# Editing an antibody Fv against ribosome modulation factor

Target, ribosome modulation factor: MARDIKLGWDVESLNKAYRQGYMAAVMGMARERCPYRGEVVVAAWEAGWEDGEQALRQDAPGLSDRIA

Starting Fv: VH: EVQLVESGGGLVQPGGSLRLSCAASGFTFSNFEMNWVRQAPGKGLEWVGEIRPDFLGSTTHYAESVKGRFTISRDDSKNSLYLQMNSLKTEDTAVYYCARLHSSGVSDLLPNYNKSPWGQGTTVTVSS VL: DIVMTQTPLSLSVTPGQPASISCKSSQSLLSWQGKNLLNWVLQKPGQSPQRLIYEASNRDSGVPDRFSGSGSGTDFTLKISRVEAEDVGVYYCMQNLIHPTFGQGTKLEIK

The two are predicted to dock like this:
Amino acid sequence: MARDIKLGWDVESLNKAYRQGYMAAVMGMARERCPYRGEVVVAAWEAGWEDGEQALRQDAPGLSDRIA
Amino acid sequence: EVQLVESGGGLVQPGGSLRLSCAASGFTFSNFEMNWVRQAPGKGLEWVGEIRPDFLGSTTHYAESVKGRFTISRDDSKNSLYLQMNSLKTEDTAVYYCARLHSSGVSDLLPNYNKSPWGQGTTVTVSS
Amino acid sequence: DIVMTQTPLSLSVTPGQPASISCKSSQSLLSWQGKNLLNWVLQKPGQSPQRLIYEASNRDSGVPDRFSGSGSGTDFTLKISRVEAEDVGVYYCMQNLIHPTFGQGTKLEIK
Repeated sequence: MARDIKLGWDVESLNKAYRQGYMAAVMGMARERCPYRGEVVVAAWEAGWEDGEQALRQDAPGLSDRIA
Repeated sequence: EVQLVESGGGLVQPGGSLRLSCAASGFTFSNFEMNWVRQAPGKGLEWVGEIRPDFLGSTTHYAESVKGRFTISRDDSKNSLYLQMNSLKTEDTAVYYCARLHSSGVSDLLPNYNKSPWGQGTTVTVSS
Repeated sequence: DIVMTQTPLSLSVTPGQPASISCKSSQSLLSWQGKNLLNWVLQKPGQSPQRLIYEASNRDSGVPDRFSGSGSGTDFTLKISRVEAEDVGVYYCMQNLIHPTFGQGTKLEIK
């Protein structure tokens, strides 16, 4: 954990980026609106976004209520 | 009914400051990014800036013309959006609108998120 | 920033005649999901702006079917099949793929 910080991103920060990507997709936000720079954190955000979009397409009515 | 109401406009001298407010109702304000858009007299619409929801980090982005002088903030507990304007110039004279400009490639899956409300606007006049 | 260019900047139309407004963007507005994130916004005289069209071609609720949007990528068109007096105002294209930007506006008048 402490040594991962020297690589620029720790696990908690990558999990946050993933969750933000997931939530952005569930809210209908375009993939292009990723706020991060850097290959690793962008990949985490985009993975979340893709999972969120898939979830939205499978259960759209239920997902928008859970964010609120 | 979805509603946005701006306030705080007025007359101010160059170099002065003003703070605009936007009260939101009829939707879950905390779910949405919010925007300020302005319109100088007789001119077109100009985007001022945006603030994203807290679950997306509350990040802000600004038009180059206002960067460093204007600050957007939100208070989700009060369903309110703010625009702090500092170092005002005469070219900042405009009607200021708050708006939900959410763009979605899945609008058919999210009908409740599809609305794009605008407020009535509040007038800022920067003049000596 | 994505630059949005509208033509014409002004239109004068006889009631019942068609109108067409062009909007060109400096880069593609096609999102990862294959949708063009282009909106058309109308500001009637003395009123706040209101959205007419989203995703290039979808009409908002309450918008008459004489309004239609088309186009993709960088080239978009708003058409009004038969202009009515209530259609007077300024029409803006607006994109929000990354950050919002507006075209210059097209003023529609009845002659």

All structures and outcomes here were computed, and none was measured. Binder residues are marked HC (heavy chain) or LC (light chain), and unmarked residues belong to the target. Numbering runs sequentially along each chain.

In the starting model, HC Glu33 and HC Glu50 formed salt bridges with Arg33 in a target loop. HC Phe55 and HC Leu56 covered a nonpolar patch around Met23, Met27 and Met29, while CDR-L1 lay against Trp49. Each mutant was built on and compared with the incumbent, the best design so far.

## LC p.Ile98Lys

LC Ile98, in CDR-L3, hydrogen-bonded to Arg33 through its backbone. The mutant was predicted to bind worse and could not be placed reliably. A positive charge near Arg33 may have been unfavorable in this background.

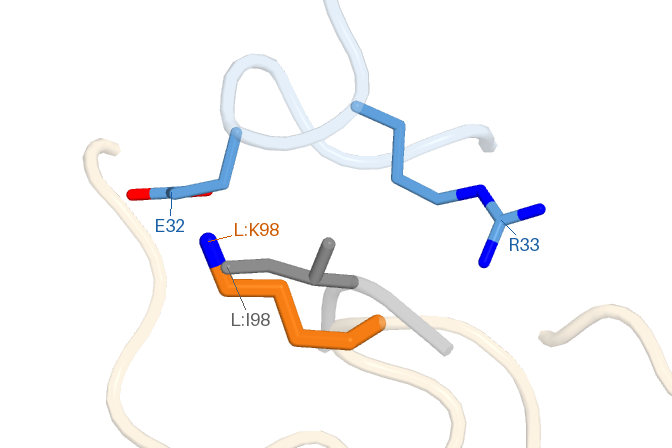
LC p.Ile98Lys near Glu32 and Arg33, with the old side chain gray, the new one orange and target residues blue. These views use one predicted model apiece and draw its polar contacts as dashes; some don't hold up in repeat predictions, and the text doesn't count them.

## HC p.Ser103His/p.Ser104Pro with LC p.Leu30Glu

In CDR-H3, HC Ser103 grazed Gly28 and Met29, and HC Ser104 hydrogen-bonded to the Gly28 backbone. LC Leu30 brushed Glu32. The modelled interface deteriorated sharply, leaving no trustworthy pose. Proline removes a hydroxyl and glutamate could repel Glu32, but neither effect was isolated.

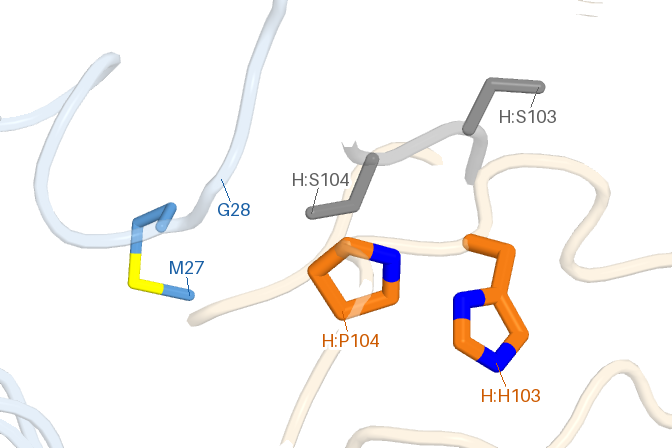
HC p.Ser103His/p.Ser104Pro near Met27 and Gly28, laid onto the earlier pose.

## HC p.Ser107Lys

HC Ser107, in CDR-H3, had no consistent target contact. Predicted binding was essentially unchanged, so the incumbent stayed. Lysine found no partner either, which probably explains the tolerance.

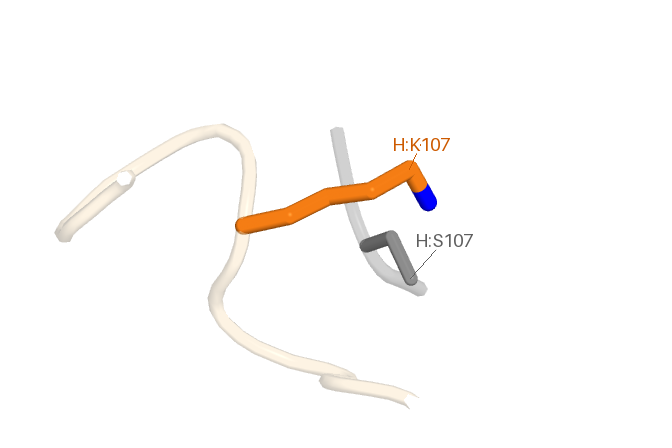
HC p.Ser107Lys, with the old binder laid onto the new pose and no target residue close enough to draw.

## HC p.Asn31Pro with LC p.Ser31Gly

HC Asn31, in CDR-H1, rested on Met27, and LC Ser31, in CDR-L1, skimmed Glu32. This mutant was expected to be a much weaker binder. No dependable pose emerged to explain why, although proline's rigidity or glycine's flexibility could have disturbed a loop.

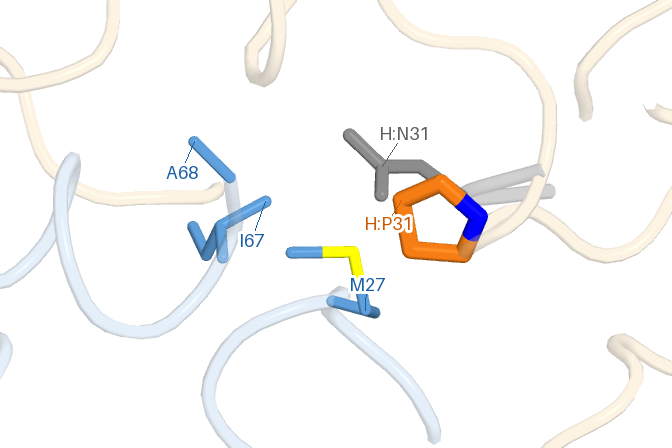
HC p.Asn31Pro with Met27, Ile67 and Ala68.

## HC p.Thr28Met with LC p.Trp32His

HC Thr28 only just reached Ala68, whereas LC Trp32, in CDR-L1, lay against Arg31 and Trp49 and bonded to Glu32 through its backbone. Predicted binding was far worse, and the pose was uncertain. Losing the broad indole surface is a plausible cause, though the methionine may have contributed.

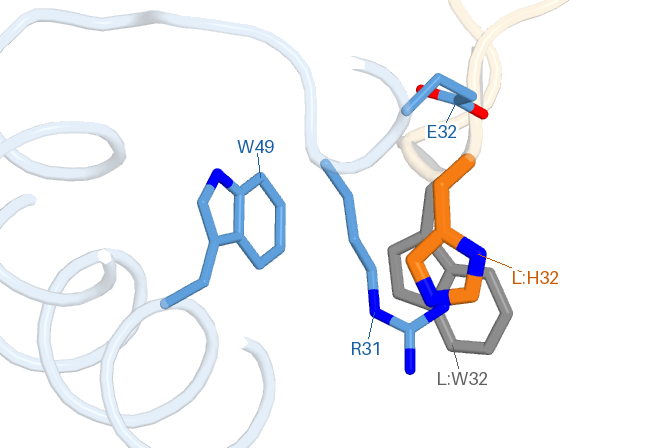
LC p.Trp32His with Arg31, Glu32 and Trp49, laid onto the earlier pose.

## HC p.Arg52Phe with LC p.Trp32Thr

HC Arg52, in CDR-H2, hydrogen-bonded to the Arg33 backbone but brought like charges together. LC Trp32 still leaned on Arg31 and Trp49. The modelled interface held about level, and neither edit was kept.

In a shifted pose, HC Phe52 contacted Met29, Arg33 and Pro35, while LC Thr32 kept tryptophan's partners and added a hydrogen bond to Glu32. A gain at one position may have masked a loss at the other.

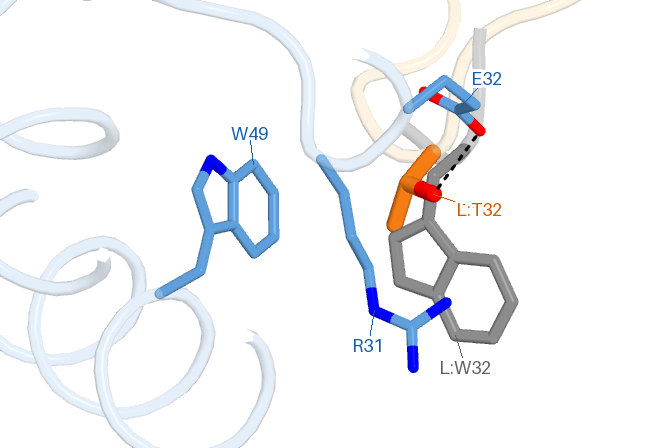
LC p.Trp32Thr with Arg31, Glu32 and Trp49.

## HC p.Gly57Asp/p.Ser107Lys with LC p.His99Glu

HC Gly57, in CDR-H2, grazed Gln20, HC Ser107 had no regular partner, and LC His99, in CDR-L3, brushed Arg33. The modelled interface improved, and this mutant became the incumbent.

The pose moved, with HC Asp57 forming a salt bridge to Lys16 and a hydrogen bond to Gln20. The other new residues made no stable contact, so aspartate is the likeliest contributor, although it was never tested alone.

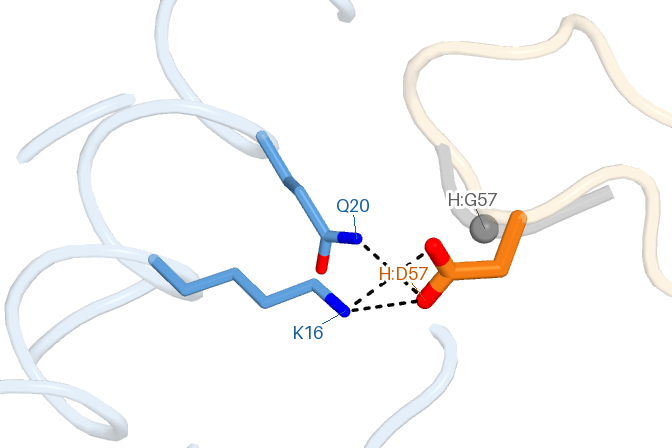
HC p.Gly57Asp with Lys16 and Gln20.

## HC p.Arg52Phe

HC Arg52 still bonded to the Arg33 backbone, with their positive charges close. The mutant was predicted to bind better, and the edit was carried forward.

The ring settled against Met29, Arg33 and Pro35, and a pose shift brought HC Thr59 and framework residue HC His61 onto Pro35. Trading repulsion for nonpolar contact probably outweighed the lost hydrogen bond. In hindsight, LC p.Trp32Thr may have cancelled this benefit earlier, though the background differed.

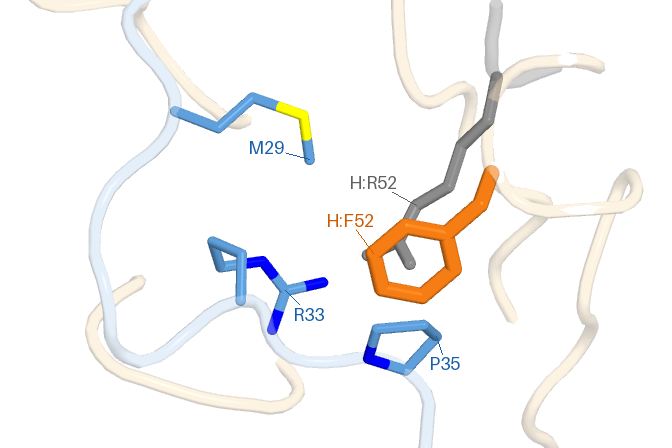
HC p.Arg52Phe with Met29, Arg33 and Pro35.

## LC p.Gln33Lys/p.Ile98Lys

LC Gln33, in CDR-L1, touched Trp49, and the LC Ile98 backbone bonded to Arg33. Expected to be a stronger binder, this mutant took over as incumbent.

LC Lys33 stayed on Trp49, formed a salt bridge with Glu53, bonded to the Ser64 backbone and reached Ile67 and Ala68. Lysine's long stem and charged tip suit an aromatic surface beside an acid. LC Lys98 merely kept the backbone bond and had been unfavorable alone, so the gain probably came from LC Lys33.

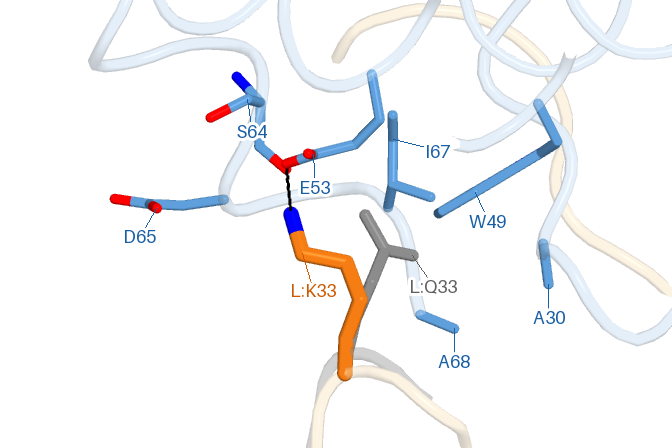
LC p.Gln33Lys with neighbors including Trp49, Glu53, Ser64, Ile67 and Ala68.

## HC p.His102Leu with LC p.Leu97Asn/p.Glu99Tyr

By now HC His102, in CDR-H3, hydrogen-bonded to Arg33, and LC Glu99 had a salt bridge with Arg37. LC Leu97 rested on Glu32. A large deterioration of the modelled interface followed.

LC Asn97 still met Glu32, but HC Leu102 lost steady contact and LC Tyr99 only grazed Arg33. Removing polar partners from both arginines probably did the damage.

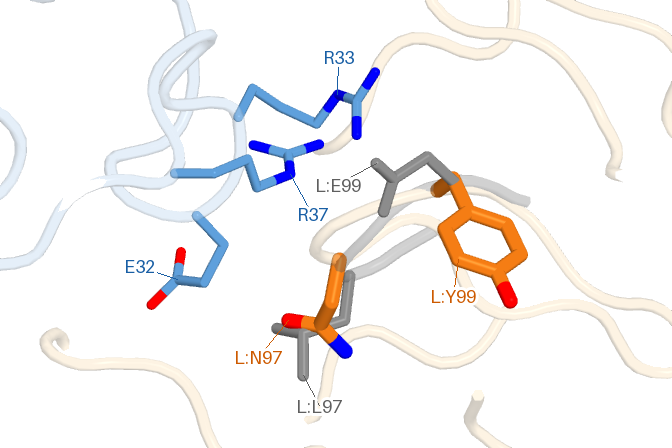
LC p.Leu97Asn/p.Glu99Tyr with Glu32, Arg33 and Arg37.

## HC p.His102Tyr with LC p.Ser31Met/p.Glu99Gln

HC His102 held Arg33, LC Ser31 skimmed Glu32 and Ala68, and LC Glu99 paired with Arg37. The mutant was predicted to bind far worse.

HC Tyr102 preserved the Arg33 contacts, but neutral LC Gln99 scarcely reached Arg37. The pose shifted, LC Met31 pressed against Glu32, and LC Trp32 lost its backbone bond there. The missing salt bridge is again a suspect, though not the only one.

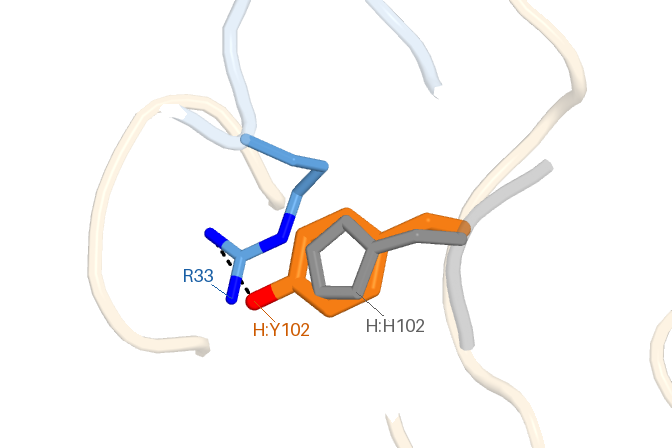
HC p.His102Tyr with Arg33, the old binder laid onto the new pose.

## HC p.Thr59Val

HC Thr59, in CDR-H2, sat against Pro35. Predicted binding hardly moved, and the incumbent stayed. The similarly sized valine touched Pro35 and Tyr36, suggesting that the hydroxyl mattered little.

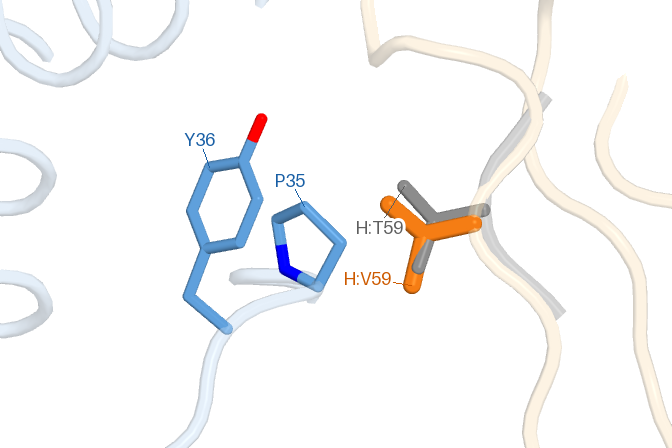
HC p.Thr59Val with Pro35 and Tyr36.

## HC p.Leu56Met/p.His102Tyr/p.Gly105Ser

HC Leu56 contacted Gln20, Met29 and Pro35, HC His102 held Arg33, and HC Gly105 bonded to Met27 backbone to backbone. The combination was expected to be a weaker binder.

HC Met56 exchanged Gln20 for Trp45, HC Tyr102 kept Arg33, and HC Ser105 bonded to Gly28 instead. These contacts do not clearly explain the decline.

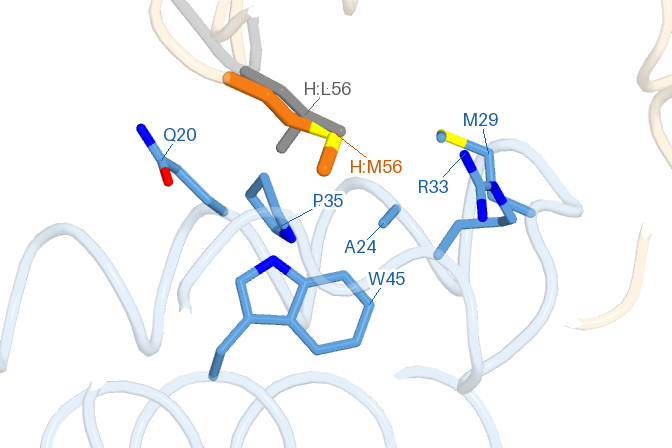
HC p.Leu56Met with neighbors including Gln20, Met29, Pro35 and Trp45.

## LC p.Trp32Ser

LC Trp32 spanned Arg31, Trp49 and Glu50, with its backbone bonded to Glu32. With serine, the modelled interface deteriorated.

Serine still touched Trp49 and added hydrogen bonds to Glu32 and the Arg31 backbone. These apparently could not make up for the indole's wider coverage.

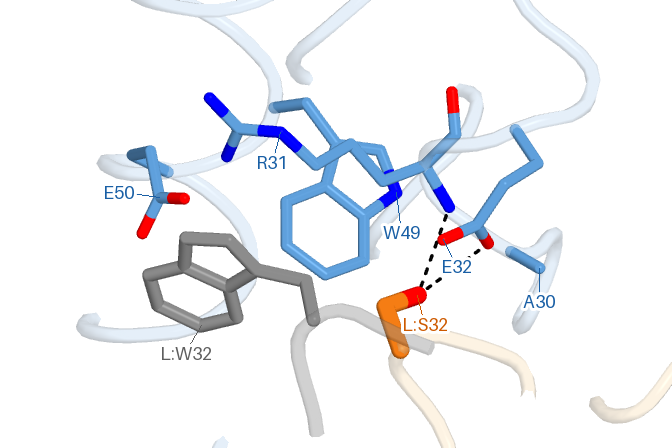
LC p.Trp32Ser with Ala30, Arg31, Glu32, Trp49 and Glu50.

## HC p.Gly105Pro

HC Gly105, in CDR-H3, shared a backbone hydrogen bond with Met27. The mutant was predicted to bind about as well and was not kept. Proline lost that bond and only brushed Met27 and Gly28, so the bond was probably dispensable.

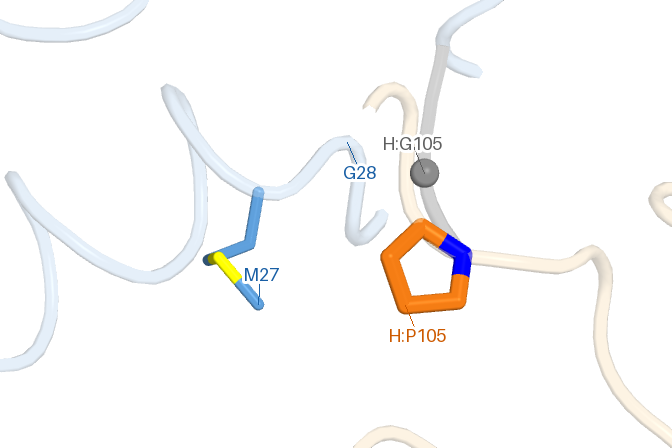
HC p.Gly105Pro with Met27 and Gly28.

## The resulting design and what the target wants

Best design overall: VH: EVQLVESGGGLVQPGGSLRLSCAASGFTFSNFEMNWVRQAPGKGLEWVGEIFPDFLDSTTHYAESVKGRFTISRDDSKNSLYLQMNSLKTEDTAVYYCARLHSSGVKDLLPNYNKSPWGQGTTVTVSS VL: DIVMTQTPLSLSVTPGQPASISCKSSQSLLSWKGKNLLNWVLQKPGQSPQRLIYEASNRDSGVPDRFSGSGSGTDFTLKISRVEAEDVGVYYCMQNLKEPTFGQGTKLEIK

It carried HC p.Arg52Phe/p.Gly57Asp/p.Ser107Lys and LC p.Gln33Lys/p.Ile98Lys/p.His99Glu. It was predicted to bind far better than the start, with a confidently modelled interface.

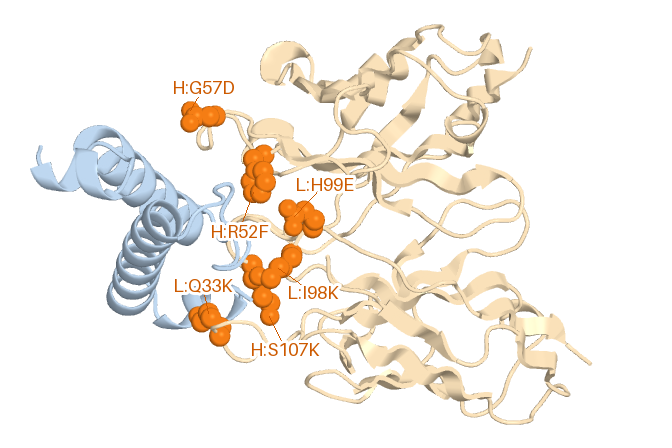
The final complex, with the target pale blue, the binder pale orange and side chains that differ from the start as orange spheres.

The predictions favored surrounding target Arg33 with acidic and polar partners (HC Glu33, HC Glu50 and HC His102) and covering the methionine-rich patch and Pro35 with nonpolar ones (HC Phe52, HC Phe55 and HC Leu56). Single edits best supported the aromatic side chains of HC Phe52 and LC Trp32. Combined edits pointed to complementary charges around that core: HC Asp57 for Lys16, LC Lys33 for Glu53 and LC Glu99 for Arg37.

HC positions 59, 105 and 107 tolerated the single edits tried. The predictions argued against arginine at HC 52 and a small side chain at LC 32. Less directly, they disfavored neutralizing LC Glu99, replacing HC His102, or putting proline at HC 31 or HC 104.